Designing a minibinder against a DUF4062 domain-containing protein

How do you cover a patch of nonpolar and aromatic side chains when glutamates, arginines and lysines lie all around it? That is the problem at this site on the DUF4062 domain-containing protein from Methanomicrobia. Every structure and binding effect here is computed, so however reasonable it looks, it remains a prediction.

Target, possibly a single domain of the protein: MKIFVSSTYLDLKEYRTKAREAIEESGNEFVGMEDFQSHTHEAPEFCPEMVEACNVLVLIVAYGRGYVPDGEVISMTRLEYEHALAKKIPVRCYLPEVNYPWNPEFIDKDRRSIDEFRGLILDEHICSFFTTPESLYKKAPCGCKSVVALAKHRMVPIR

Starting binder, 86 residues: SKIMKAFKLLYAYMKLFYEWRKVVKGGPFGSKNDPKAKELKKKMKKVWKELYDLLDGKIDDPDEDDDDPEKFEKRLNKAFKAIRKL

Computed backbone of the complex, before any changes:
Amino acid sequence: MKIFVSSTYLDLKEYRTKAREAIEESGNEFVGMEDFQSHTHEAPEFCPEMVEACNVLVLIVAYGRGYVPDGEVISMTRLEYEHALAKKIPVRCYLPEVNYPWNPEFIDKDRRSIDEFRGLILDEHICSFFTTPESLYKKAPCGCKSVVALAKHRMVPIR
Amino acid sequence: SKIMKAFKLLYAYMKLFYEWRKVVKGGPFGSKNDPKAKELKKKMKKVWKELYDLLDGKIDDPDEDDDDPEKFEKRLNKAFKAIRKL
């Protein structure tokens, strides 16, 4: 299956690497912005075609939108997420555990927008929580079985 | 697809908004009257009008003010909800 990994890059590089390892070791295909960088050498851009080509979206949201000032990526992750929802592509959500220390440079100075997004995700999805990149690797099981279950019961309502 | 077209228009709108903000934040006075800022605002309205028509008018009117970041985000959130209903 094709699994799109949606997250910011600079703050989550090691986490994305571990998610990729878990995906590929489960016999699935990783899809992510890493492919865009190899192709163009330009900054990552929104590519909705790649989201629609995937069977599952893995959403990883921490405490910021990365180091892109003034929200150039105001929600490239948000756009990918909303696109997946509109196409009824199953979403698997991962956030840091509340008490896990986080690098202040990777936390938005104005938390309003990111906290609203995290709140939306927590309200609408059963989320997994991680600490280290290795913990994410262990928690990122093959999504194909979960995809089938979600498809049969539609999108999970707010819990 | 209709959903694909909607998200491409949203992305185009967001890029224009950020470009417009760079122009208006670059000067202390009259930045919104800069010809570049006015050109960008016209493009923004045109893109939003296309999205408005695509979504059968179920999002904010193209002529409504979208100048500050909070209004911009609320406008996008309404669009996300409208697209989910397609």

Binder helices 1 and 3 face the target. Each trial mutates the baseline, meaning the best binder so far.

Trial 1 puts alanine in place of Glu73 and methionine in place of Arg84. Predicted binding is much weaker. In the baseline, these helix 3 residues form salt bridges, Glu73 with target Arg112 and Arg84 with target Glu82 and Glu124. Neutral replacements cannot do that, which may explain why the variant finds no reliable pose.

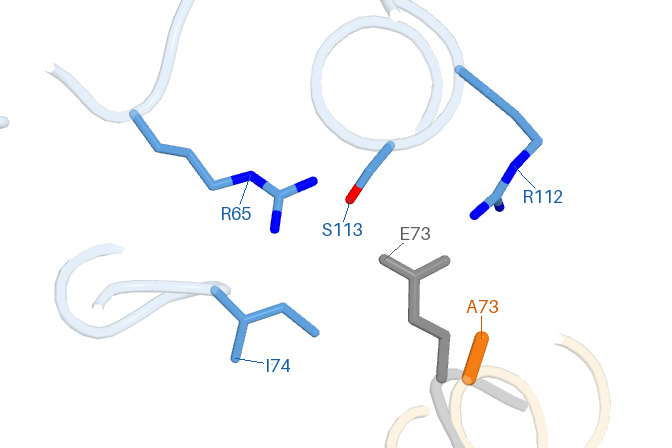
Alanine (orange) in place of Glu73 (gray), overlaid on the baseline pose, with target Arg65, Arg112 and Ser113 in blue. The close-ups each come from a single predicted structure, whose polar contacts are dashed; the text counts only contacts that most of the models share.

Trial 2 puts tryptophan in place of both Lys8 and Tyr11 on helix 1. The modelled interface deteriorates. Position 8 trades its salt bridge with target Glu49 for contact with target His83, while position 11 leaves target Leu79 and hydrogen-bonds to target Glu72. The binder shifts, perhaps to accommodate the larger rings, and neither mutation is kept.

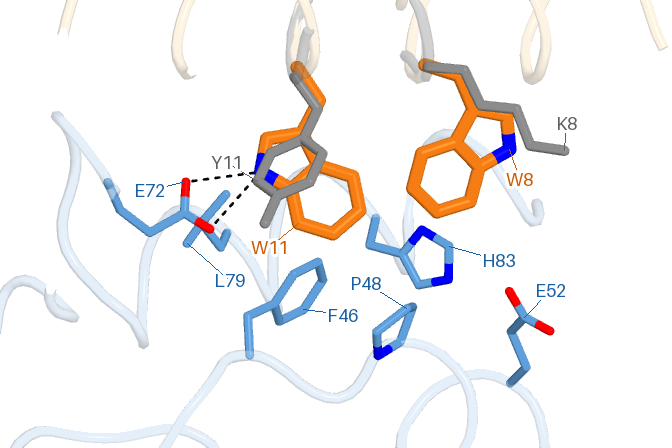
Tryptophan in place of Lys8 and Tyr11, with the old binder overlaid on the new pose, near target Phe46, Glu72 and His83.

Trial 3 has threonine in place of Ser1 and tryptophan in place of Phe80. The modelled interaction gets much weaker. Ser1 only grazes the target, whereas Phe80 rests against target Arg78, Leu79 and Glu82. The bulkier ring may not fit, though no dependable pose emerges to check this.

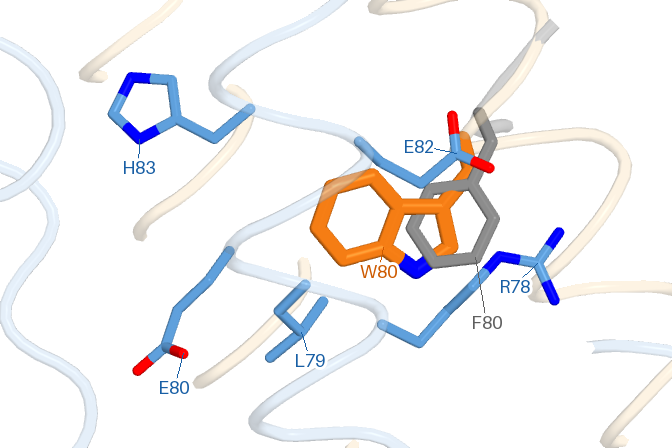
Tryptophan in place of Phe80, overlaid on the baseline pose beside target Arg78, Leu79 and Glu82.

Trial 4 introduces isoleucine in place of Ala6 and leucine in place of Pro69. The modelled interface improves, and both mutations enter the baseline. Position 6 makes no consistent target contact before or after, but Leu69 gains contact with target Val73. That nonpolar packing could help, as could removing proline from helix 3, but the mutations are not tested separately.

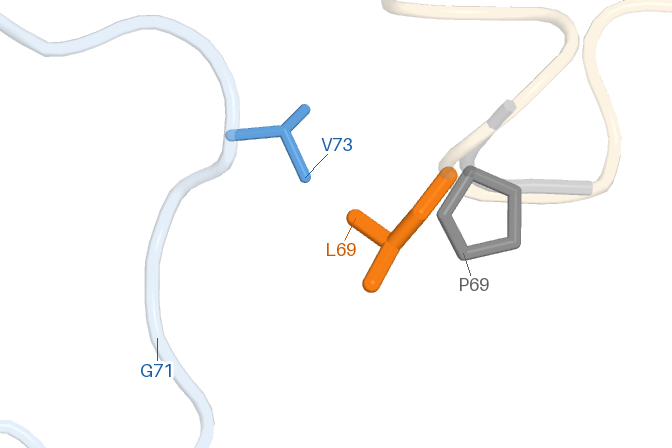
Leucine in place of Pro69, near target Gly71 and Val73.

Trial 5 puts phenylalanine in place of Leu69 and asparagine in place of Ile83. Predicted binding is far weaker, and the binder's placement becomes uncertain. A rigid ring may fit against target Val73 less well than leucine. Ile83 only brushes target Ala86, so any harm from asparagine might lie within the binder's own fold.

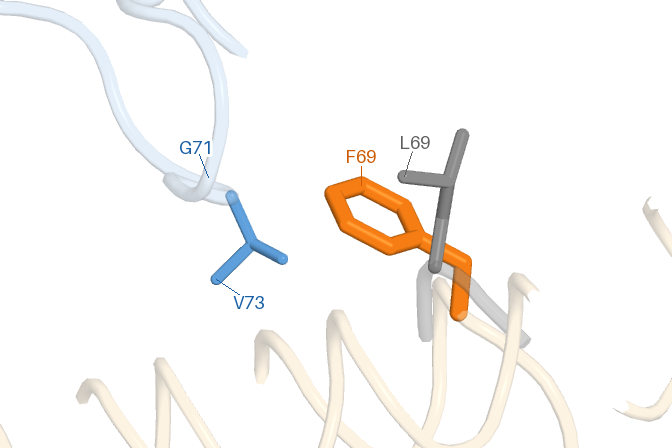
Phenylalanine in place of Leu69, near target Gly71 and Val73.

Trial 6 combines glutamate in place of Lys25, glutamine in place of both Leu69 and Asn77, and leucine in place of Arg84. The modelled interface deteriorates sharply. Lys25 is peripheral, but Leu69 touches target Val73, Asn77 hydrogen-bonds to target Arg78, and Arg84 pairs with target glutamates. Disturbing these together plausibly accounts for the lack of a settled pose.

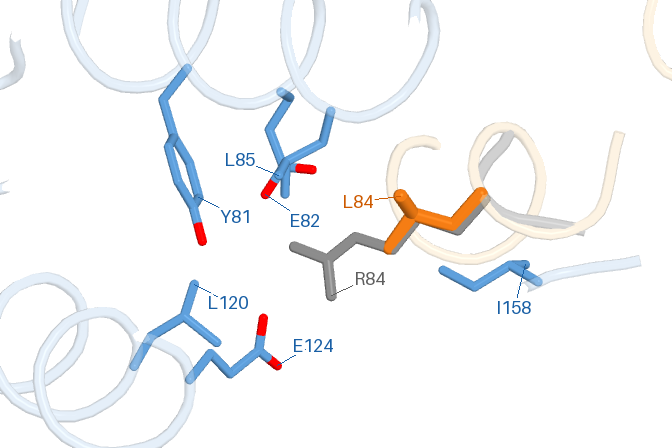
Leucine in place of Arg84, overlaid on the baseline pose near target Glu82 and Glu124.

Trial 7 uses tyrosine in place of both Ile3 and Glu73, glutamate in place of Ile83, and asparagine in place of Lys85. Predicted binding is much weaker, with no trustworthy pose. In the baseline, Ile3 lies against target Ala86 and Lys87, while binder positions 83 and 85 make little or no contact. Losing the charge opposite target Arg112 is one possible cause.

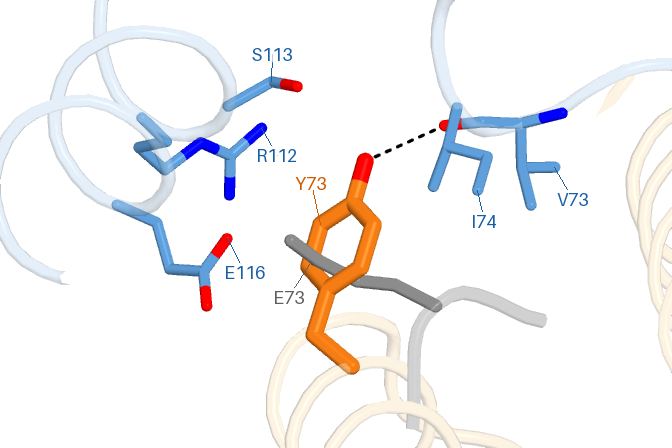
Tyrosine in place of Glu73, near target Arg112, Ser113 and Glu116.

Trial 8 puts glutamine in place of Met4 and tyrosine in place of Phe7. The modelled interaction gets far weaker, leaving the pose unresolved. Met4 lies along target Pro48, Glu49 and Glu52, and Phe7 nestles among target Phe46, Leu79 and His83. Both mutations add polar groups, which may be costly to bury.

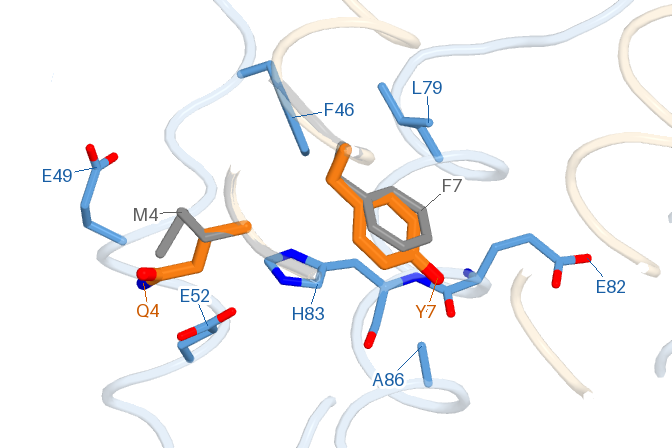
Glutamine in place of Met4 and tyrosine in place of Phe7, overlaid on the baseline pose near target Phe46, Glu49 and His83.

Trial 9 has glutamine in place of Lys8 and leucine in place of Arg84. The modelled interface deteriorates severely. Each mutation removes a positive charge facing target acids, Glu49 for Lys8 and Glu82 and Glu124 for Arg84. No clear pose remains, suggesting that these pairings help orient the binder.

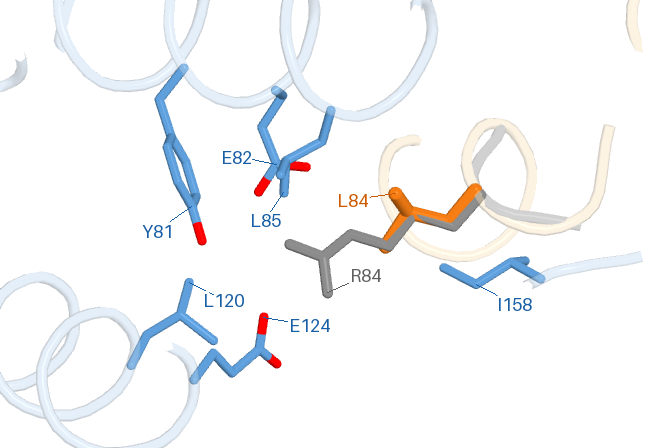
Leucine in place of Arg84, overlaid on the baseline pose beside target Glu82, Leu85 and Glu124.

Trial 10 introduces proline in place of Lys8 and isoleucine in place of Phe80. Predicted binding is far weaker, and the placement is unreliable. Proline cannot pair with target Glu49 and tends to break helices, while branched isoleucine may not reproduce the ring's fit against target Ile74, Arg78 and Leu79.

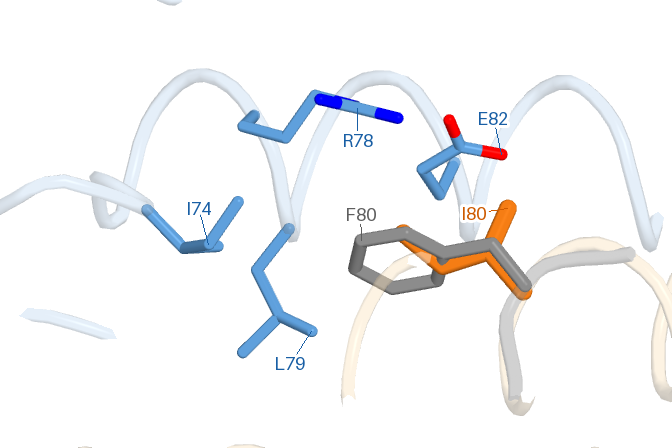
Isoleucine in place of Phe80, overlaid on the baseline pose near target Ile74, Arg78 and Leu79.

Trial 11 pairs phenylalanine in place of Leu10 with isoleucine in place of Phe80. Again the modelled interaction gets much weaker, without a convincing pose. Both original residues touch target Leu79 and both replacements are nonpolar, so shape probably matters here as well as hydrophobicity.

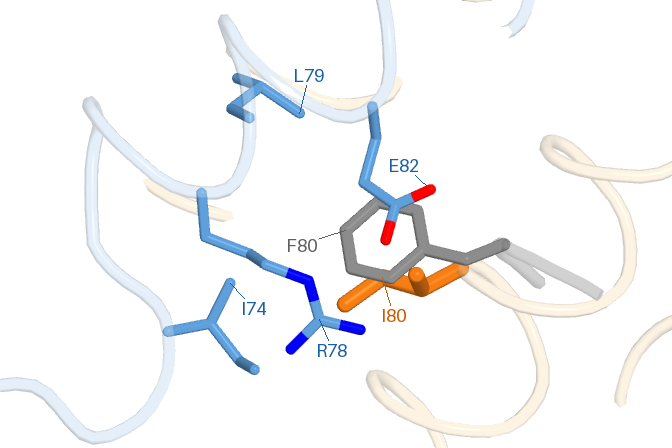
Isoleucine in place of Phe80, overlaid on the baseline pose beside target Leu79 and Glu82.

Trial 12 combines phenylalanine in place of both Met14 and Tyr18, serine in place of Lys71, and glutamate in place of Asn77. Predicted binding is stronger, and all four mutations join the baseline. Phe14 keeps methionine's contacts with target Ile74, Met76 and Leu79 and adds target Tyr67. Phe18 gives up contact with target Glu72 and a hydrogen bond to the backbone of target Ile74, settling against target Tyr67 and Ile74. Glu77 turns a hydrogen bond with target Arg78 into a salt bridge, while position 71 stays off the interface.

Nearby, binder Leu69 moves from target Val73 to Tyr67, and binder Glu73 now pairs with target Arg65. Both the aromatic clustering and the charge pairing are plausible contributors, but no single mutation can take the credit.

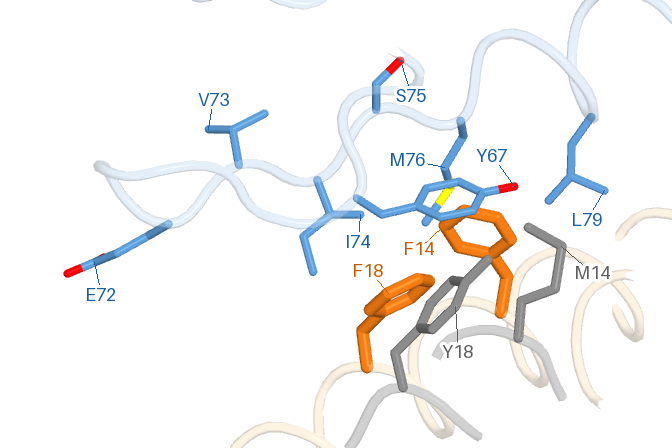
Phenylalanine in place of Met14 and Tyr18, near target Tyr67, Ile74, Met76 and Leu79.

Trial 13 puts asparagine in place of Tyr11, isoleucine in place of Phe18, proline in place of Glu73, and glutamate in place of Arg84. The modelled interface deteriorates greatly, with no settled pose. Tyr11 covers target Phe46, Pro48, Met76 and Leu79 and hydrogen-bonds to target His83, a reach asparagine probably lacks. The other mutations remove a ring beside target Tyr67, put proline into helix 3, and set an acid opposite target Glu82.

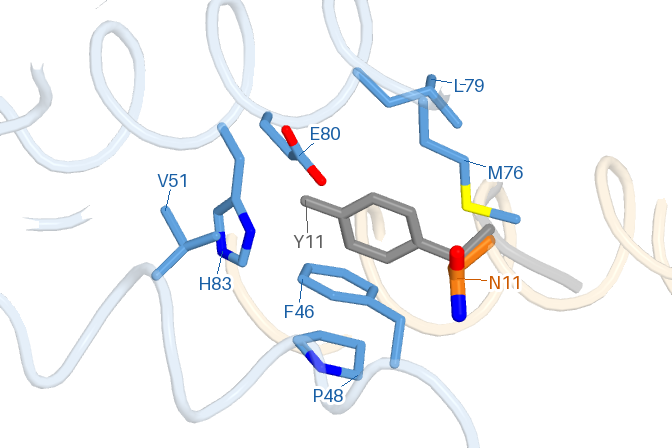
Asparagine in place of Tyr11, overlaid on the baseline pose near target Phe46, Met76 and His83.

Trial 14 uses lysine in place of both Leu10 and Phe80, histidine in place of Glu70, and glutamate in place of Arg84. Predicted binding is much weaker, and the pose is undetermined. Glu70 hardly reaches the target, so the likelier problems are charges buried against target Leu79 and repulsion between binder Glu84 and target Glu82.

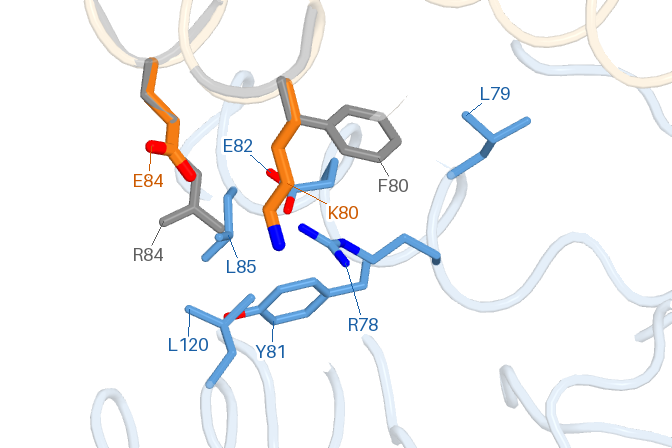
Lysine in place of Phe80 and glutamate in place of Arg84, overlaid on the baseline pose near target Arg78, Leu79 and Glu82.

Trial 15 has glutamine in place of Ile3, phenylalanine in place of Lys15, isoleucine in place of Leu54, and aspartate in place of Leu69. The modelled interaction gets weaker. Gln3 gains a hydrogen bond to the backbone of target Ala86 but loses target Lys87. Phe15 touches target Pro44 instead of forming a salt bridge with target Glu45, and Asp69 largely lets go of target Tyr67. Position 54, on helix 2, stays off the interface. The losses seem to outweigh the gains.

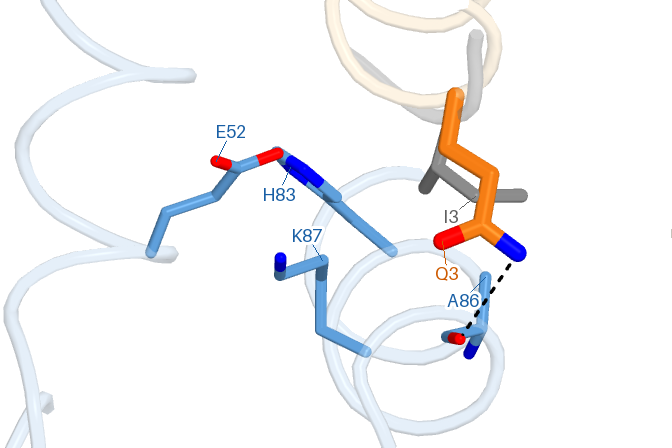
Glutamine in place of Ile3, near target Ala86 and Lys87.

The best design overall comes from trial 12, with much stronger predicted binding than the start. It carries Ile6, Phe14, Phe18, Leu69, Ser71 and Glu77.

Final binder: SKIMKIFKLLYAYFKLFFEWRKVVKGGPFGSKNDPKAKELKKKMKKVWKELYDLLDGKIDDPDEDDDDLESFEKRLEKAFKAIRKL

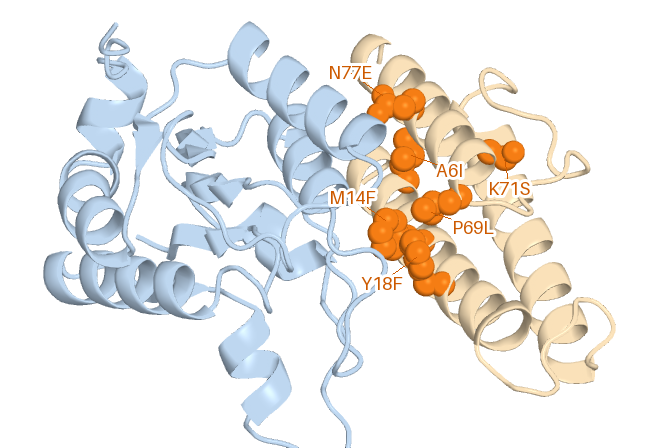
The final complex, with the target pale blue, the binder pale orange and the mutated side chains as orange spheres.

The predictions favor a closely fitted nonpolar face: binder Leu10, Tyr11, Phe14 and Phe80 around target Leu79, and binder Phe14, Phe18 and Leu69 around target Tyr67. Binder Ile3, Met4 and Phe7 extend it toward target Pro48, His83 and Ala86. Around that face they favor complementary charges, with positive binder residues at 8, 15 and 84 facing target Glu49, Glu45 and Glu82, and binder glutamates at 73 and 77 facing target Arg65 and Arg78.

Since every trial bundles mutations, the warnings are inferences: the predictions disfavor removing or reversing those charges, adding polar groups to the nonpolar face, reshaping binder Phe80, crowding positions 8 and 11 with tryptophan, and putting proline into the contact helices.